# An antibody Fv against UPF0434 protein bsr0601

The starting design is an antibody Fv that sits on its target, UPF0434 protein bsr0601, using loops from both the heavy chain (HC) and the light chain (LC). All structures and outcomes here are computed rather than measured, so real binding may differ.

Target: MNAPTERPETSVDPKLLEILVCPLTKGPLEFDSAKQELISRSAKLAYPIRDGIPIMLPEEARKID

Starting design: VH: QVQLVQSGAEVKKPGASVKVSCKASGYTFTDDFLNWMRQAPGQGLEWMGWIDPDDGWKKYADKFQGRVTFTLDTSISTAYMELSRLRSDDTAVYYCARDEEDKGIPFAYWGQGTLVTVSS VL: DVVMTQSPLSLPVTLGQPASISCRSSQSLDPLGVPGTVHWYLQKPGQSPQLLIYKVSNRASGVPDRFSGSGSGTDFTLKISRVEAEDVGVYYCMQNLQSPFTFGQGTKLEIK

Numbering runs sequentially along each chain. HC F33, W50 and W57 pack around target R41, while HC D99 and E101 form salt bridges with it. HC D55 pairs with target K44, and HC K59 with target E30. LC residues 32 to 35 lie along a largely hydrophobic surface, and LC residues 97 to 99 meet the strand carrying target E30 and F31.

Each step mutates the parent sequence, meaning the best design so far.

## The heavy-chain rim and the charged contacts

Q: Is the HC D102L variant worth pursuing for binding?

A: Yes, it is predicted to bind better, and it becomes the parent sequence. The aspartate has no steady partner, whereas leucine brushes target T25, K26, G27 and S42. The salt bridge from HC K59 to target E30 is lost. These contacts do not readily explain the gain, though removing an unpaired charge may help.

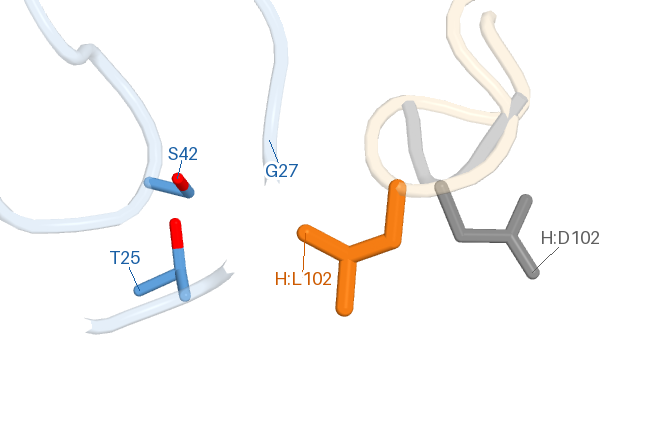
HC D102L beside target T25, G27 and S42, with the old side chain gray, the new one orange and target residues blue. The close-ups each come from a single predicted structure, whose polar contacts are dashed; only those that persist from model to model count as bonds in the text.

Q: Hypothetically, would HC D55E make binding worse or better?

A: Far worse, by prediction. The aspartate in CDR-H2 forms a salt bridge with target K44, and with glutamate the complex has no reliable pose. Since the charge is unchanged, the extra methylene probably spoils the fit.

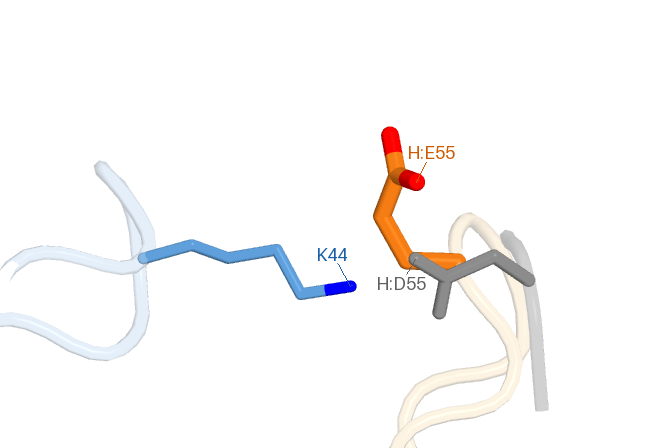
HC D55E laid onto the parent's pose, with target K44.

Q: Which better describes HC D99E/LC S99Y: a stronger binder than the parent sequence, or a weaker one?

A: A much weaker one in the model, with no dependable placement. In the parent, HC D99 pairs with target R41 and LC S99 hydrogen-bonds to target E30. Either larger side chain could disturb these polar contacts, and this step cannot separate them.

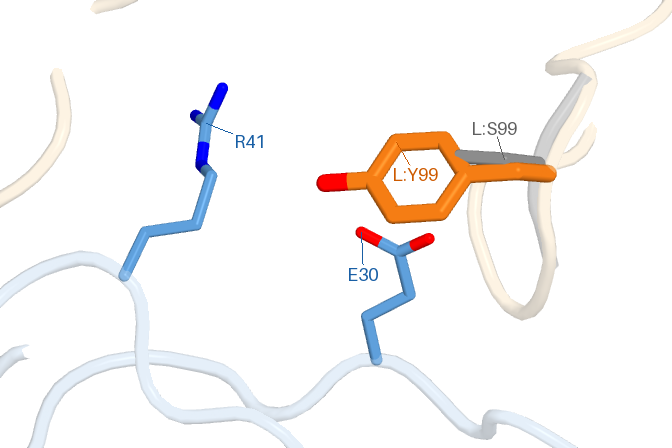
LC S99Y laid onto the parent's pose, with target E30 and R41.

## CDR-L1 and the hydrophobic patch

Q: Is LC L32F worth pursuing?

A: Yes, predicted binding improves, and the mutation is carried forward. Leucine packs against target F31, I49 and P54. Phenylalanine keeps those contacts and also reaches target G52. Glycine leaves its backbone exposed, and a broad, flat ring plausibly covers that surface better.

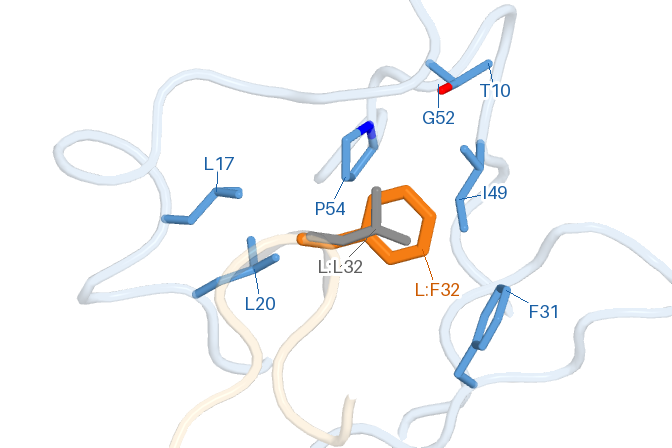
LC L32F among target residues including F31, I49, G52 and P54.

Q: Would LC F32T/G33H be expected to weaken binding or strengthen it?

A: Weaken it greatly, in the prediction, leaving the pose uncertain. The parent's LC F32 covers the hydrophobic patch, while LC G33 grazes target L20. Threonine offers much less nonpolar surface, and histidine adds bulk where there was no side chain. Either could be responsible.

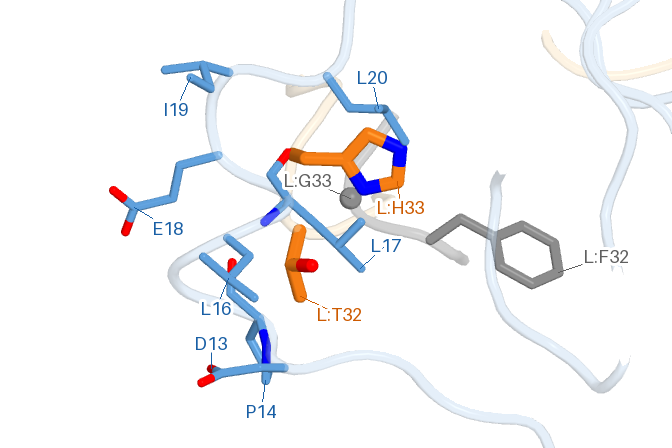
LC F32T/G33H overlaid on the parent's pose, near target L16, L17, E18, I19 and L20.

## Around target R41

Q: Is HC F33Q/W57V a stronger binder than the parent sequence, or a weaker one?

A: A much weaker one, as modelled, and no clear pose emerges. Both original rings lie against target R41, and HC W57 also meets target K44 and I64. Aromatic faces suit arginine's flat, charged group, so losing them may be costly, although neither mutation is isolated here.

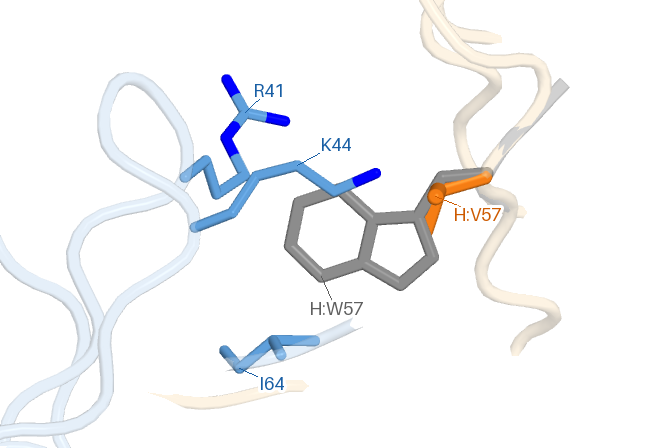
HC W57V overlaid on the parent's pose, with target R41, K44 and I64.

Q: Does HC E101R merit pursuing for binding?

A: No, it is predicted to bind far worse. The glutamate in CDR-H3 rests on target P28 and forms a salt bridge with target R41. The variant cannot be placed reliably, perhaps because reversing the charge turns attraction into repulsion.

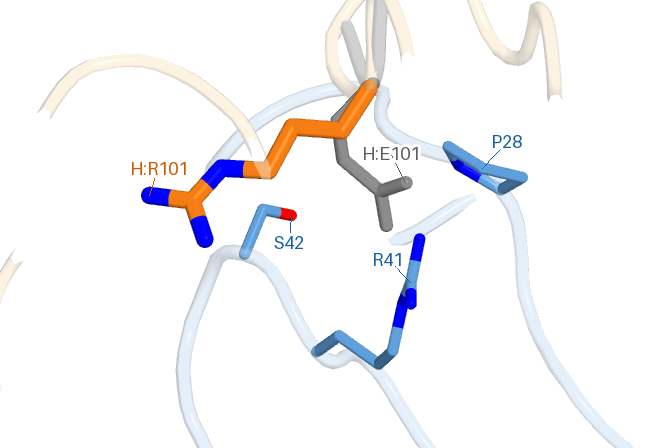
HC E101R laid onto the parent's pose, with target P28, R41 and S42.

Q: Hypothetically, would HC E101D make binding worse or better?

A: Far worse, according to the model. Aspartate keeps the salt bridge to target R41 but loses the packing against target P28. Charge alone therefore seems insufficient, and glutamate's extra length probably lets it serve both partners.

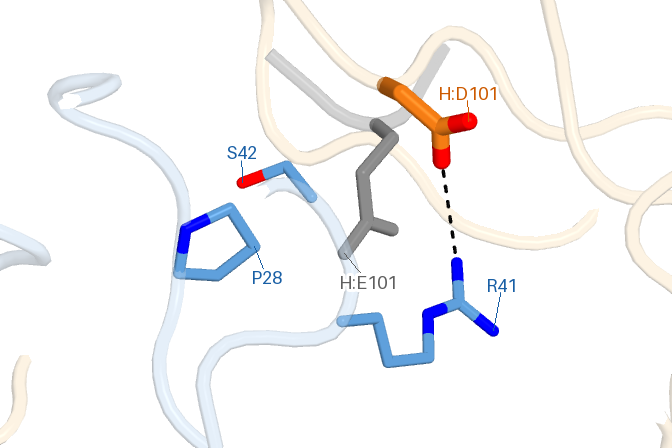
HC E101D with target P28, R41 and S42.

Q: Which better describes HC F33D: stronger than the parent sequence, or weaker?

A: Much weaker, by prediction, with no settled pose. An acid near target R41 might look attractive, but it replaces a ring that packs against that arginine. With HC D99 and E101 already supplying negative charge, the packing is likely worth more than another carboxylate.

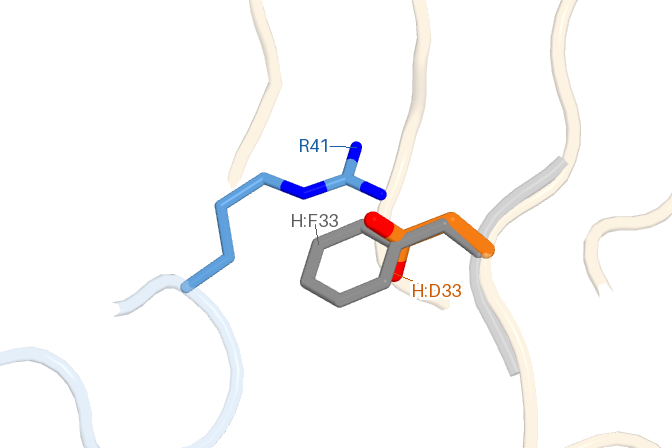
HC F33D set on the parent's pose, beside target R41.

Q: Is HC W57A/LC G33T worth pursuing?

A: No, computed binding is far worse and the arrangement is unresolved. Alanine removes the ring that meets target R41, K44 and I64. Threonine adds a branched side chain where glycine lightly touches target L20. Lost packing, crowding or both could explain the result.

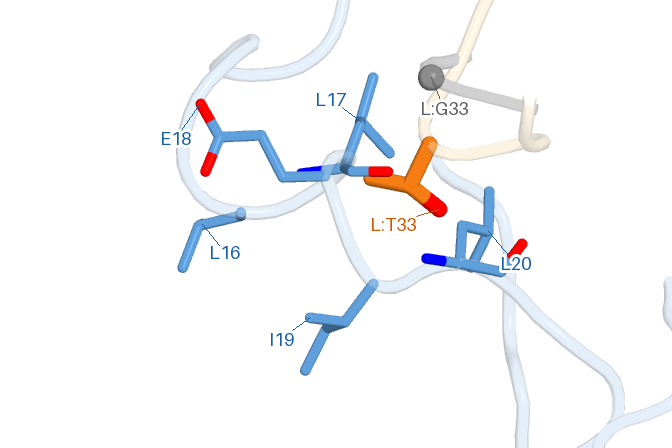
LC G33T set on the parent's pose, beside target L16 through L20.

Q: Would HC W57L be expected to make binding worse or better?

A: Neither; predicted binding is about the same, and the parent keeps its tryptophan. Leucine still packs against target K44 and I64 but no longer against target R41, and LC F101 loses its contact with target E30. A ring thus seems dispensable here. This casts suspicion on the mutations that accompany HC W57V and W57A, although those smaller residues are not tested alone.

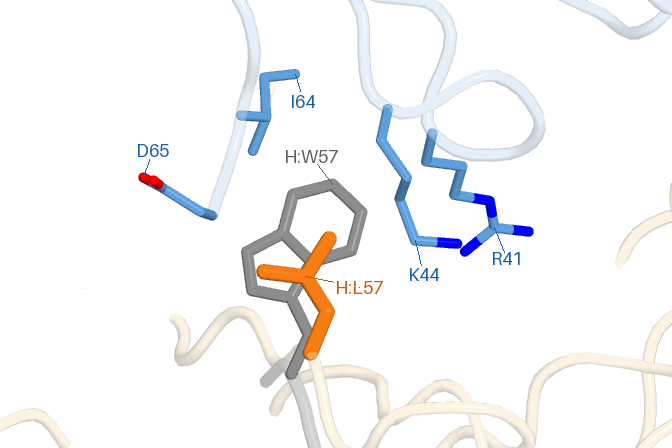
HC W57L with target R41, K44, I64 and D65.

## Further along CDR-L1

Q: Is LC V34L/P35Y a stronger binder than the parent sequence, or a weaker one?

A: A stronger one in the prediction, and both mutations join the parent sequence. At LC 34, valine's contact with target L38 gives way to leucine's with target L20 and L29. At LC 35, proline only skims target E18 and L20, whereas tyrosine packs against target P14 and I19. The larger side chains appear to cover more nonpolar surface, but neither can take sole credit.

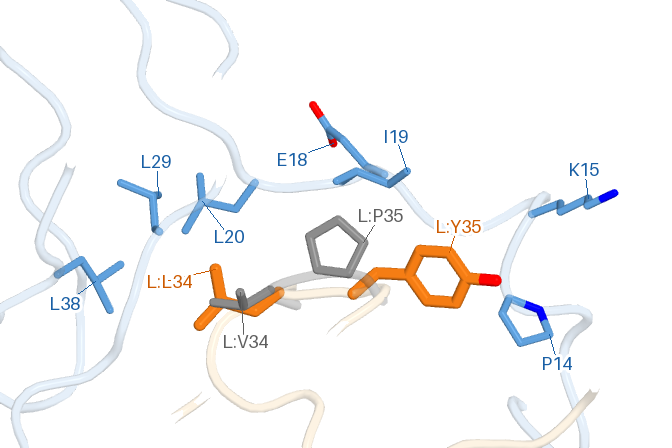
LC V34L/P35Y among target residues including P14, I19, L20, L29 and L38.

## The arginine site and the CDR-L1 backbone

Q: In this new parent sequence, is HC E101D worth pursuing?

A: No, it is again predicted to bind far worse. The salt bridge to target R41 survives, the packing against target P28 goes, and LC Y35 also loses target P14. The revised light chain apparently cannot make up for the shorter acid.

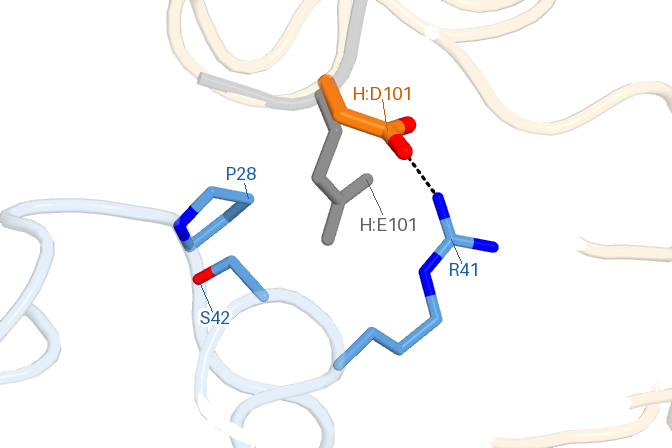
HC E101D beside target P28, R41 and S42.

Q: Hypothetically, would HC F33W make binding worse or better?

A: Far worse, as computed, with no trustworthy pose. Tryptophan is aromatic like the phenylalanine lying against target R41, but larger. The site seems to select for size and shape as well as ring chemistry.

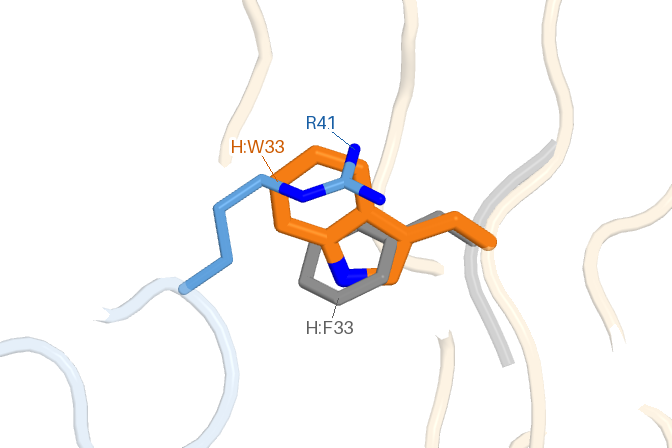
HC F33W overlaid on the parent's pose, with target R41.

Q: Which better describes HC F33L/LC G33F: a stronger binder than the parent, or a weaker one?

A: A much weaker one in the model, and its placement is uncertain. Leucine removes an aromatic face from target R41. Phenylalanine replaces a glycine whose backbone, in this parent, hydrogen-bonds to that of target L20. Such a close approach may leave little room for a side chain, though the two effects cannot be separated.

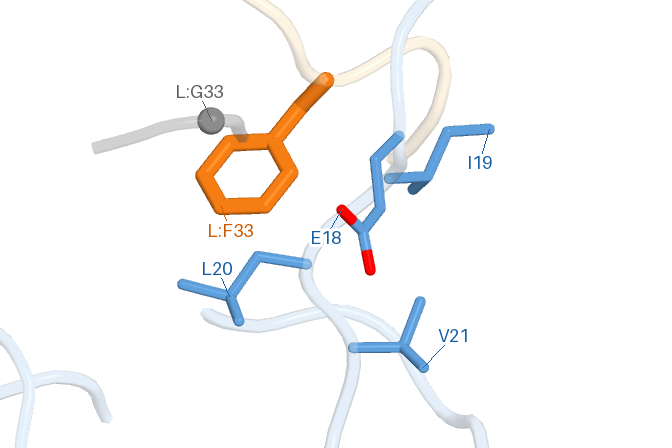
LC G33F laid onto the parent's pose, with target E18, I19, L20 and V21.

Q: Is the HC E101W variant worth pursuing?

A: No, expected binding is far worse, and no convincing pose is found. Tryptophan cannot replace glutamate's salt bridge to target R41 and may be too bulky beside target P28. Of the residues tried here, only glutamate appears to combine suitable charge and reach.

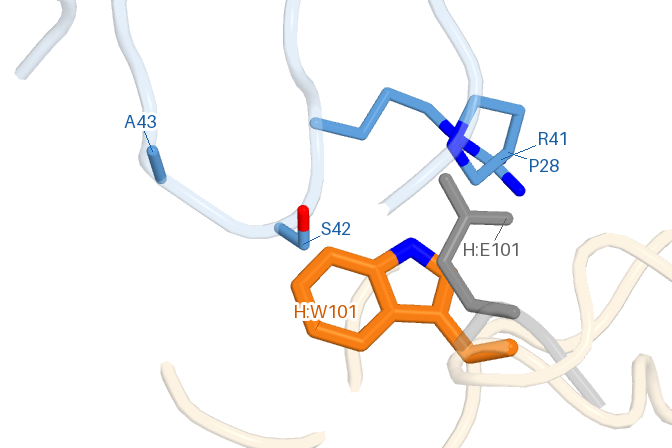
HC E101W set on the parent's pose, with target P28, R41, S42 and A43.

## Around target E30 and F31

Q: Would HC D99E/LC F101Y be expected to make binding worse or better?

A: Neither; modelled binding is about equal, so the parent sequence stays. HC E99 keeps the salt bridge to target R41. LC Y101 retains phenylalanine's packing against target E30 and adds hydrogen bonds to target E30 and R41, while HC L102 settles against target S42.

However, HC E101 loses its bridge to target R41, LC Y35 loses target P14, and LC S99 loses its backbone hydrogen bond to target E30. Gains and losses plausibly cancel. Tolerance of HC D99E here points toward LC S99Y as the problem in the earlier pairing, though the surrounding sequences differ.

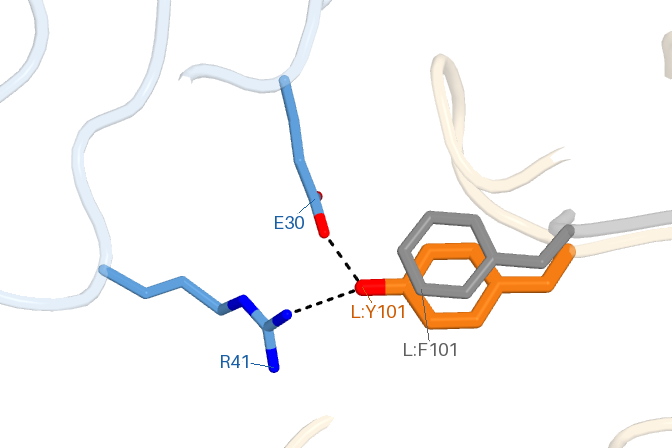
LC F101Y with target E30 and R41.

Q: Is LC F32Y a stronger binder than the parent sequence, or a weaker one?

A: A weaker one, by prediction, so phenylalanine stays. Both rings pack against target F31, I49, G52 and P54, so the local contacts do not explain the drop. The hydroxyl may be poorly accommodated on this nonpolar patch, and LC Y35 also loses its packing against target P14.

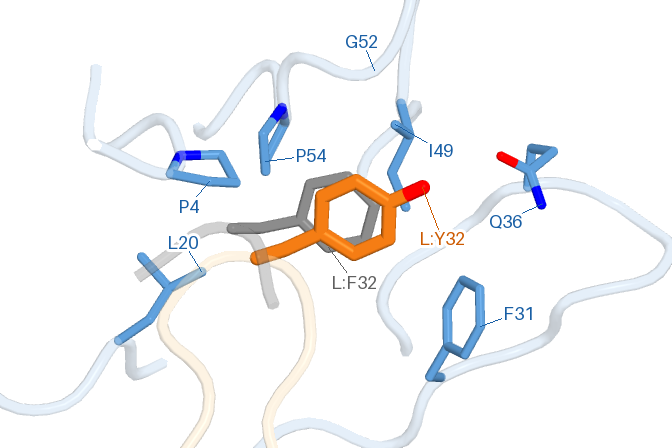
LC F32Y among target residues including F31, I49, G52 and P54.

## The whole interface

The best design in the series carries HC D102L and LC L32F/V34L/P35Y. It is predicted to bind far better than the start, with a confidently modelled interface.

Final design: VH: QVQLVQSGAEVKKPGASVKVSCKASGYTFTDDFLNWMRQAPGQGLEWMGWIDPDDGWKKYADKFQGRVTFTLDTSISTAYMELSRLRSDDTAVYYCARDEELKGIPFAYWGQGTLVTVSS VL: DVVMTQSPLSLPVTLGQPASISCRSSQSLDPFGLYGTVHWYLQKPGQSPQLLIYKVSNRASGVPDRFSGSGSGTDFTLKISRVEAEDVGVYYCMQNLQSPFTFGQGTKLEIK

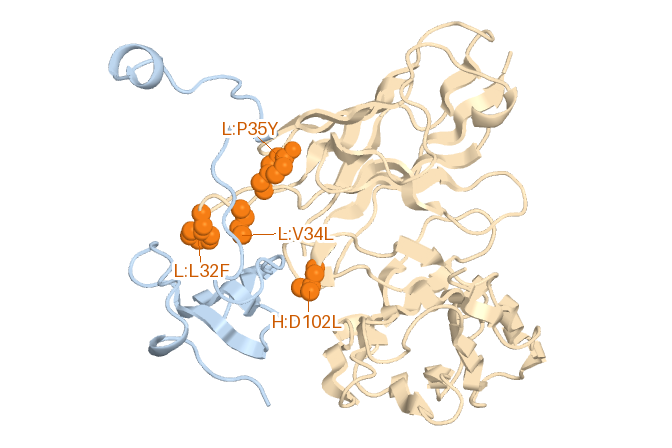
The final complex, with the target pale blue, the binder pale orange and side chains that differ from the start as orange spheres.

On the heavy chain, the predictions favor surrounding target R41 with closely fitted rings and acids: phenylalanine at HC 33, an acid at HC 99, and glutamate at HC 101, which also reaches target P28. HC W50 packs there too but is never varied. Aspartate at HC 55 suits target K44, HC 57 accepts tryptophan or leucine against target K44 and I64, and HC 102 does better with leucine than aspartate.

On the light chain, they favor broad hydrophobic coverage, with phenylalanine at LC 32 and the leucine and tyrosine pair at LC 34 and 35. LC L97, Q98, S99 and F101 hold the strand at target E30 and F31. Keeping LC G33 and S99 small is prudent, although that evidence comes only from paired mutations.

The predictions argue against resizing the acids at HC 55 and 101, removing the negative charge at HC 101, replacing HC F33, or adding a hydroxyl to LC F32. At these positions, even a conservative substitution costs predicted binding.